# Designing a minibinder against a short-chain dehydrogenase

The surface this binder covers, on a short-chain dehydrogenase from Actinomycetota, is made mostly of loops. It includes a glycine-rich turn, an exposed stretch of backbone carrying isoleucines, and a scattering of basic side chains. The binder has 68 residues and meets this surface with helices, strands and its C-terminal tail. All structures and binding outcomes here come from prediction, not measurement.

Target sequence: MSGAVIIGAGPGIGQAVARRFAREGLPIALIARSDRTLRAAAEAVAPSGVPVVTLKADSTDQAGLNVALDGVVREHGVPDVVVYNAAIIQADAPGELSVRGHMEAWAVNVVGALNAAAHLAPAMAARGNGTILITGGMPEPKPRYVSLSLGKAGVRTLVRLLDQEYGPAGVHVASVTVAGPVAPGTDFDPDDIAEHYWHLHTQPRHQWTGEALHARESSSAGSSSATGRAAEGEQGQRDEDRDQRQ

Starting binder: DDDDWERYLDRLFALARSDDPDDKRELRRLLGLDGDDDDDDDLAAYIELDNEDPNDPSKRRARLYDWF

The two are predicted to dock like this:
Amino acid sequence: MSGAVIIGAGPGIGQAVARRFAREGLPIALIARSDRTLRAAAEAVAPSGVPVVTLKADSTDQAGLNVALDGVVREHGVPDVVVYNAAIIQADAPGELSVRGHMEAWAVNVVGALNAAAHLAPAMAARGNGTILITGGMPEPKPRYVSLSLGKAGVRTLVRLLDQEYGPAGVHVASVTVAGPVAPGTDFDPDDIAEHYWHLHTQPRHQWTGEALHARESSSAGSSSATGRAAEGEQGQRDEDRDQRQ
Amino acid sequence: DDDDWERYLDRLFALARSDDPDDKRELRRLLGLDGDDDDDDDLAAYIELDNEDPNDPSKRRARLYDWF
């Protein structure tokens, strides 16, 4: 068991995913841009008693990220699972954000995930197993959130490209699309969201899916599983919109 | 349901741009931060002012980074 690396180890989904994998006994590597974020995430994981390493890196600095990921490999081995959770969220109607602003948002929201995958996936593929999970969102684009909408669409495409490249060698690539505001005690509790990441990681190969959707429950009729109503759908019977799938 | 997260983010960014101390306290509550009221460093870990023009602070935009 080589462990999990969480890139973007923030107080919401990042820490919840770290705790979730730690609960299963995986060593945890935490990557974030700031020592304060890393300290908080390490404290959140500490009660589990698993090995924890923290590494400071900006996911858009490819050389710096590669050094951090090499550190993970030295401490814990080639990870069993890589989670890319870093993102920039900002309000920007069309034309409001500069070209520089868009390039920065794209670098964090998409290219950082590509860089992490390009660094770790070859070794996972050589081993014949591994999981790459990318936090998604914006199942519908929002015109007041252009850079985020573009980035999360980019994530869906990136997952397909990485699956085409590494899936045949046993690497499971998927996204978790979070369709609402992350907050404890709500339909978007980060601990409920984290269950999707564990579920995707543990899927047997013949059941692999490329996306889990975490959406607001539209009624009480379908008691939630531990994953909170993710659309793992293996049936092609979703001819209704998602608000009525229950 | 699809509008709830936009309202949440719009409120969060409105609070992030405000200079009012009461708005900073509300921002901390929305983000679930446990710091005392005098510790602004935990907000800075997740809320950035992006300088669209580094020489003109009036063009700064609030953005959320590493929150999720």

Each mutant is made from the incumbent, the best design so far, and compared with it. Mutations are always in the binder, and target residues are identified as such.

Mutant 1. In E6N+L64A, the original E6 lies against target K142 and Y145 and pairs with R144, while the binder's L64 rests on target I89 and hydrogen bonds to it, backbone to backbone. The variant is predicted to bind worse and is dropped. It has no reliable placement on the target, so contacts cannot tell us which mutation is responsible.

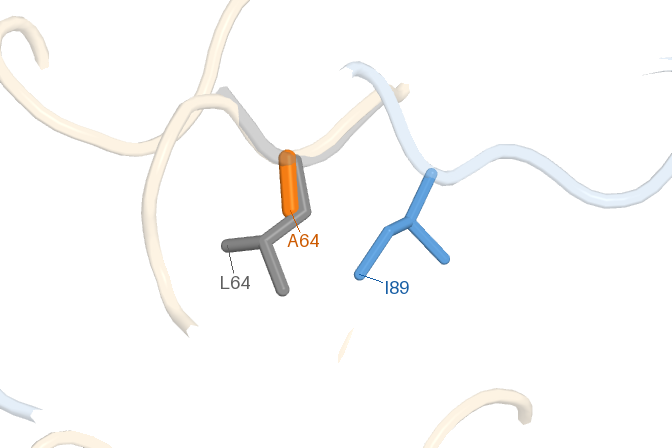
L64A beside target I89, with the old side chain in gray, the new one in orange and the target residue in blue. These views use one predicted model apiece and draw its polar contacts as dashes; the text follows the consensus of the predictions, so the two can differ.

Mutant 2. E6S+E52R replaces the same glutamate, along with a loop glutamate that hydrogen bonds to target S98. Relative to the incumbent, which stays, predicted binding is about unchanged. S6 only grazes target K142, R144 and Y145, and the new R52 finds no lasting partner. Neither glutamate seems indispensable, although a new salt bridge from binder D66 to target R33 may offset some loss.

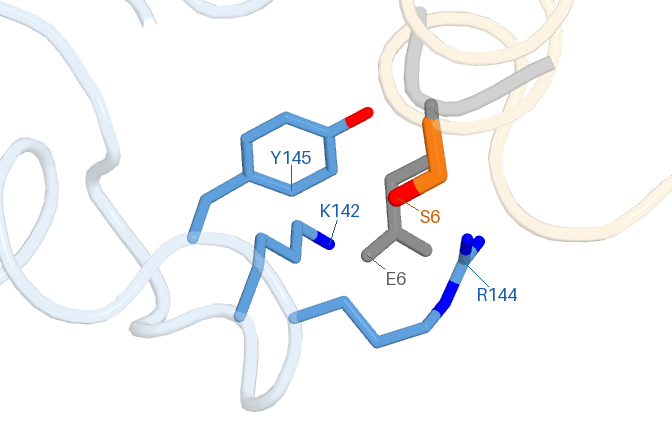
E6S with target K142, R144 and Y145.

Mutant 3. F13L changes a first-helix phenylalanine that sits against target I89 and Q90. The model suggests higher affinity, and this becomes the incumbent. L13 keeps target Q90 and trades I89 for A91 and Y145, while binder Y8 and D10 gain hydrogen bonds to target V182 and Y145, respectively. The smaller hydrophobe may let the helix settle more comfortably against these loops.

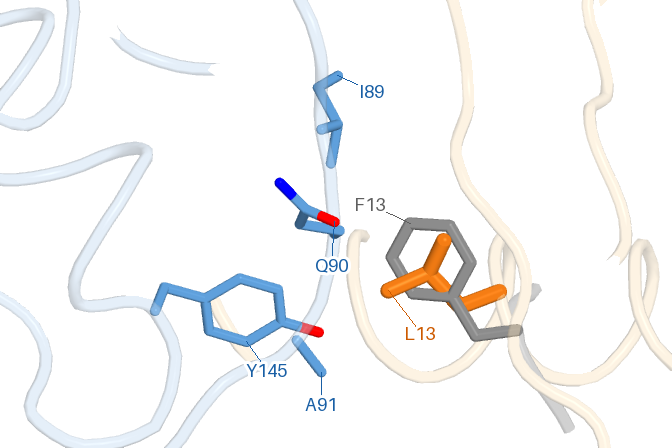
F13L among target I89, Q90, A91 and Y145.

Mutant 4. E6R+R63L+L64M alters the helix and the second strand together. E6 pairs with target R144, R63 lies along target I88 and Q90 and pairs with E104, and L64 bonds to the backbone of target I89. The variant is expected to bind far worse and is discarded. No dependable complex emerges. Placing an arginine near target R144 and removing the partner of E104 are both plausible costs, but they cannot be separated.

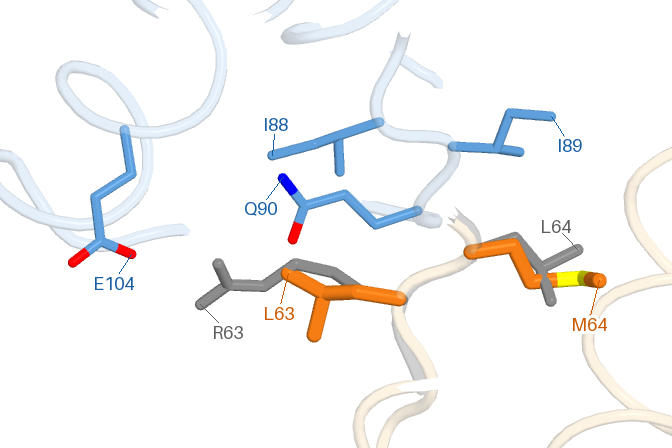
R63L+L64M with target I88, I89, Q90 and E104.

Mutant 5. D42E lengthens a third-helix aspartate that leans on target R36. Computed binding stays about level, and the incumbent stands. E42 leans on the same arginine, so the extra methylene apparently matters little beside so flexible a partner.

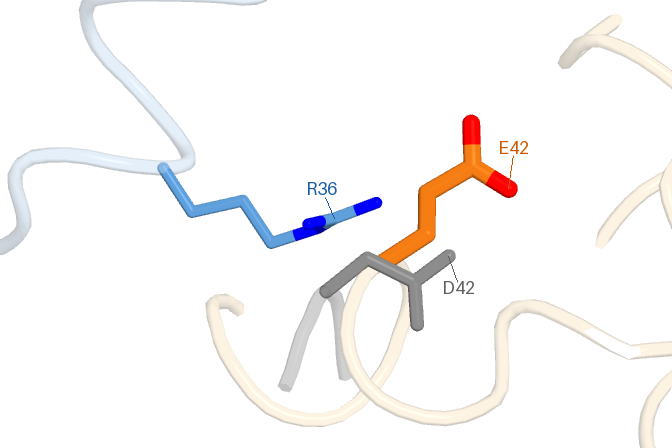
D42E next to target R36.

Mutant 6. D10Y replaces a first-helix aspartate that forms a salt bridge with target R144 and hydrogen bonds to Y145 through both side chain and backbone. The model puts affinity lower than before, so D10 stays. Tyrosine keeps only the backbone bond, and binder D4 also loses its salt bridge to target R216. The likely explanation is that a short carboxylate can serve both target R144 and Y145, as a bulky neutral ring cannot.

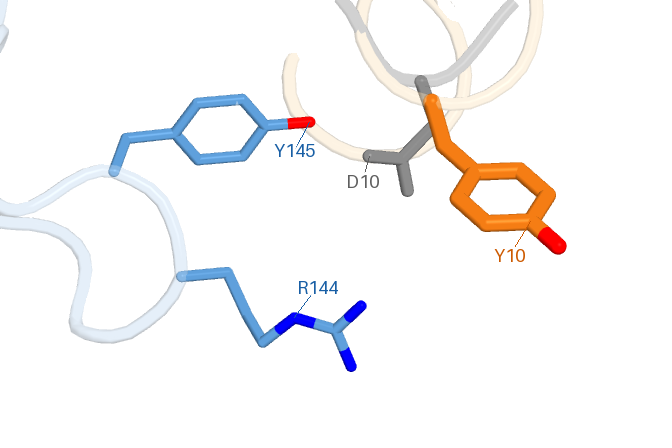
D10Y with target R144 and Y145.

Mutant 7. D41E extends a third-helix aspartate that only brushes target R36. The variant is predicted to bind about equally and is not kept. E41 does reach the arginine and forms a salt bridge, but such a pair may earn little once lost hydration and mobility are paid for.

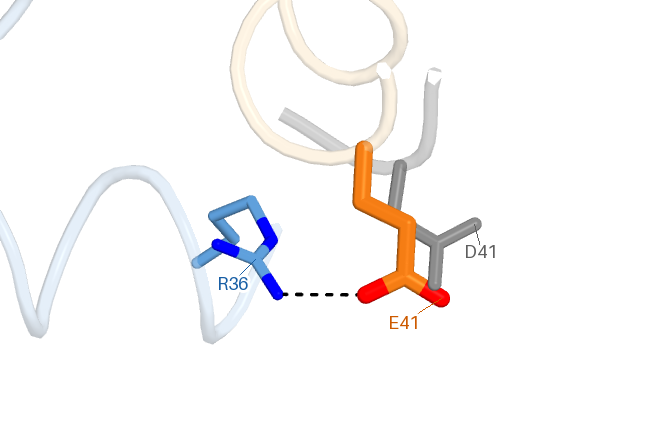
D41E next to target R36.

Mutant 8. L64A+Y65L+W67Q runs from the second strand into the tail. L64 bonds to the backbone of target I89, Y65 covers target R33 and I88, and W67 lightly touches target P11, G12 and I89. Against the incumbent, predicted binding deteriorates sharply, and the mutant is dropped. Its position on the target is uncertain. Shrinking three large side chains may remove too much nonpolar surface, though no one mutation can be blamed.

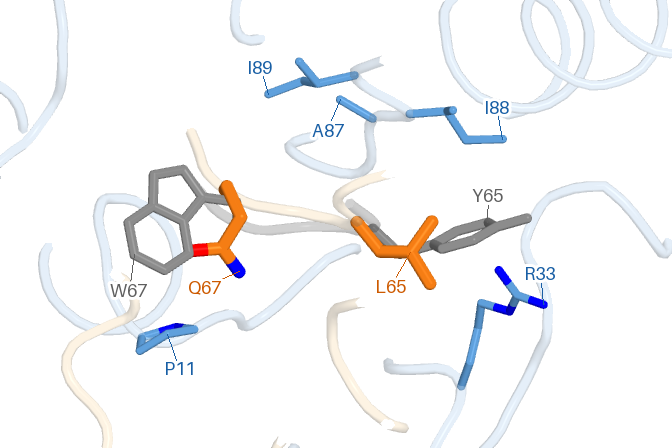
Y65L+W67Q with target P11, R33, A87, I88 and I89.

Mutant 9. E6G+D37N+F68T changes the glutamate beside target R144 and Y145, a loop aspartate with no regular partner, and the terminal phenylalanine, which nestles against target I13, I89 and V182. The model suggests lower affinity, and the incumbent holds. G6 scarcely reaches the target and N37 remains free. T68 keeps target I13 and gains backbone bonds to I13 and G14, but loses I89 and V182. A polar terminal side chain could be the cost, as could a helix loosened by glycine.

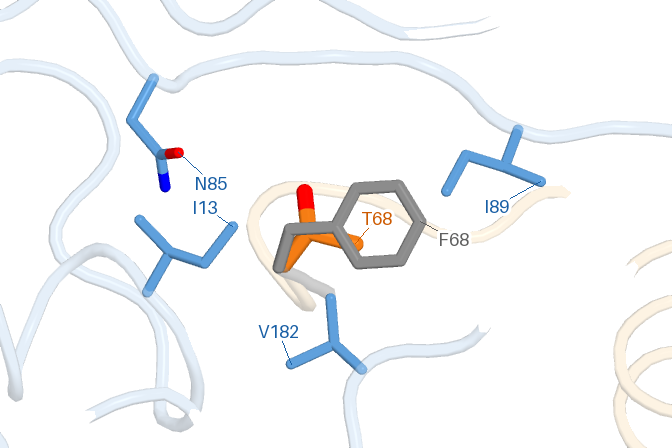
F68T among target I13, N85, I89 and V182.

Mutant 10. In D4E+L9V+Y65V, the original D4 touches target P181 and pairs with R216, L9 lies on target I89 and Y145, and Y65 covers target R33 and I88. The variant is predicted to bind better, and all three mutations carry forward. E4 keeps its partners, V9 retains only target Y145, and V65 makes only glancing contact. Meanwhile binder W5 gains target I89, K142 and Y145. A smaller residue 9 may make room for the tryptophan, but the credit belongs to the set.

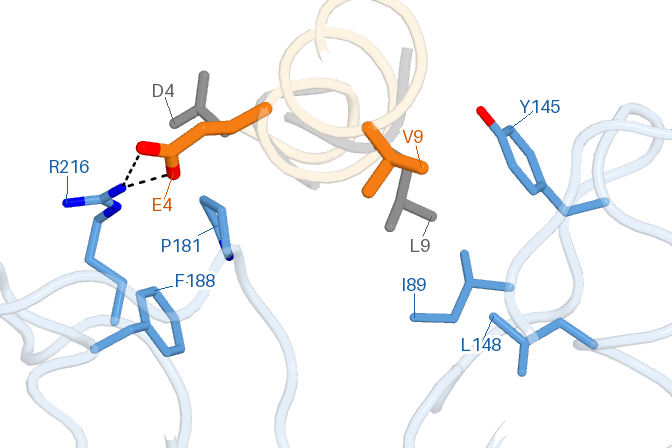
D4E+L9V with target I89, Y145, L148, P181, F188 and R216.

Mutant 11. V9G+L64H replaces the valine on target Y145 and the leucine that holds target I89 by side chain and backbone. Relative to the incumbent, modelled binding falls steeply, and neither mutation is kept. There is no trustworthy bound structure to inspect. Glycine may weaken the helix, and histidine may be too polar for an isoleucine surface.

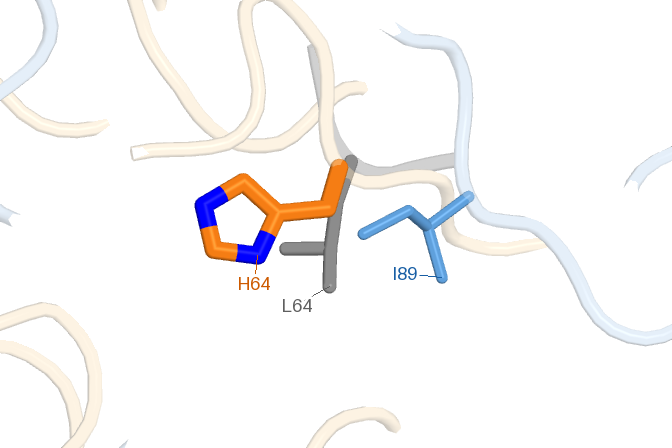
L64H beside target I89.

Mutant 12. R63L+L64N removes the arginine that spans target I88, Q90 and E104, together with the leucine on target I89. The model leaves affinity far lower than before, so the incumbent remains. The backbone bond to target I89 now comes from binder L63, binder V65 bonds to target A87, and N64 is barely engaged. This looks like a strand slipping out of register, which suggests that the original pair helps hold it in place.

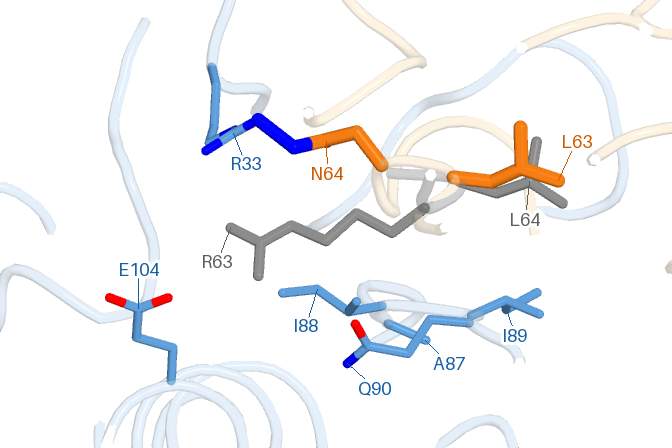
R63L+L64N with target R33, A87, I88, I89, Q90 and E104.

Mutant 13. Y8H+D37S changes a first-helix tyrosine resting on target P181 and the loop aspartate that has no stable contact. The variant is expected to bind better and becomes the incumbent. H8 still rests on the proline and S37 stays unengaged, so local contacts do not explain the gain. In the binder's tail, W67 picks up target G12 and V182, and F68 gains a backbone bond to target I13 while losing one to G10. Either mutation may be acting indirectly.

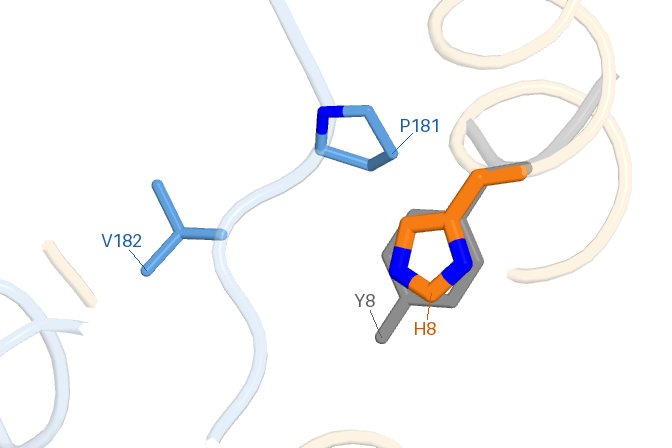
Y8H with target P181 and V182.

Mutant 14. F68L replaces the terminal ring that contacts target I13, I89 and V182, on a residue whose backbone bonds to target G12, I13, G14 and N85. Predicted binding improves on the incumbent, and the mutation is adopted. Leucine preserves those hydrogen bonds, although its side chain retains only target I13. With no contact gained, the reason is unclear, but a smaller hydrophobe may fit more easily while the backbone is held by the glycine-rich turn.

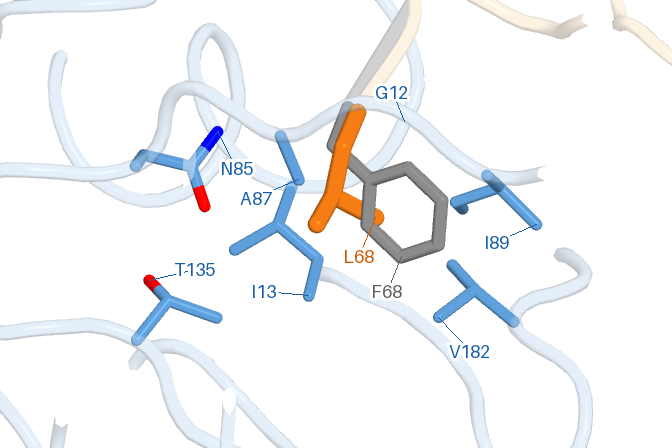
F68L among target G12, I13, N85, A87, I89, T135 and V182.

Mutant 15. D41E returns in the new background, where the aspartate again just skims target R36. The model suggests that affinity stays about where it was, and D41 is retained. The glutamate once more forms a salt bridge with the arginine, supporting the inference that this pairing adds little.

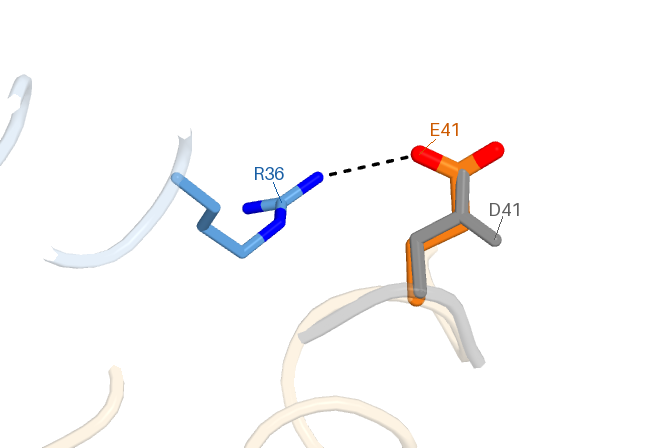
D41E with target R36.

Mutant 16. D41E+D42E+L68Q lengthens the aspartates that respectively skim and lean on target R36, and replaces the leucine on target I13. The variant is predicted to bind worse and is dropped. E41 now rests on the arginine while E42 largely withdraws. Q68 touches target I89 instead of I13 and loses the backbone bonds to G12 and I13, and binder W67 lets go of target G12 and V182. Since each acidic mutation is about neutral when tried alone, the polar glutamine is the likeliest cause, though it is not isolated here.

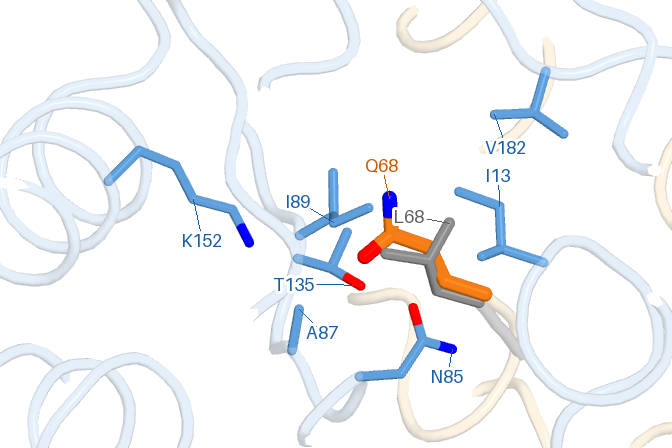
L68Q among target I13, N85, A87, I89, T135, K152 and V182.

The best design overall is mutant 14, which carries D4E+Y8H+L9V+F13L+D37S+Y65V+F68L. It is predicted to bind far better than the starting design, and its interface is modelled with confidence.

Final binder: DDDEWERHVDRLLALARSDDPDDKRELRRLLGLDGDSDDDDDLAAYIELDNEDPNDPSKRRARLVDWL

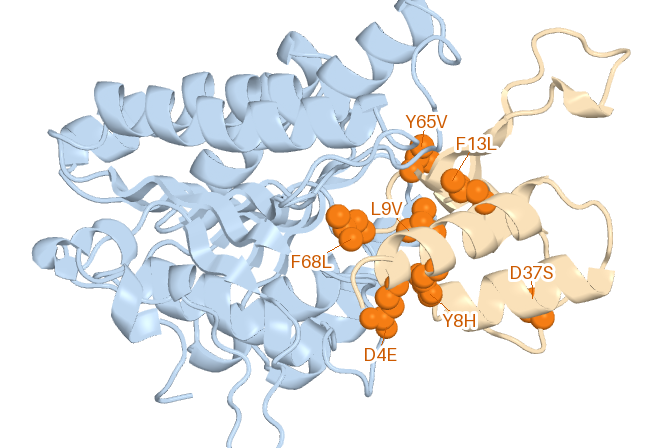
The final complex, with the target in pale blue, the binder in pale orange and the side chains that differ from the start as orange spheres.

The predictions favor a binder that holds this target with its first helix, second strand and tail. On the helix, W5, which is never varied, spreads across target I89, M138, K142, Y145, L148, G180 and P181. Binder position 10 prefers aspartate to tyrosine opposite target R144 and Y145, and position 13 prefers leucine to phenylalanine. The binder's E4, H8 and V9 suit the helix too, although they, like S37 and V65, are supported only in combination. Both mutants that put glycine in this helix fare worse, albeit alongside other changes.

On the strand, the predictions favor keeping R63 opposite target E104 and L64 against target I89, with the backbone hydrogen bond in register. Every mutant that replaces L64 loses predicted affinity, though none changes it alone. In the tail, they favor W67 beside target P11, G12 and V182, followed by a medium-sized hydrophobe whose backbone can engage target G12, I13, G14 and N85. Leucine outperforms phenylalanine at position 68, while polar threonine and glutamine appear only in losing mutants and are better avoided. Lengthening the acids around target R36 brings no predicted benefit, even when it creates a salt bridge.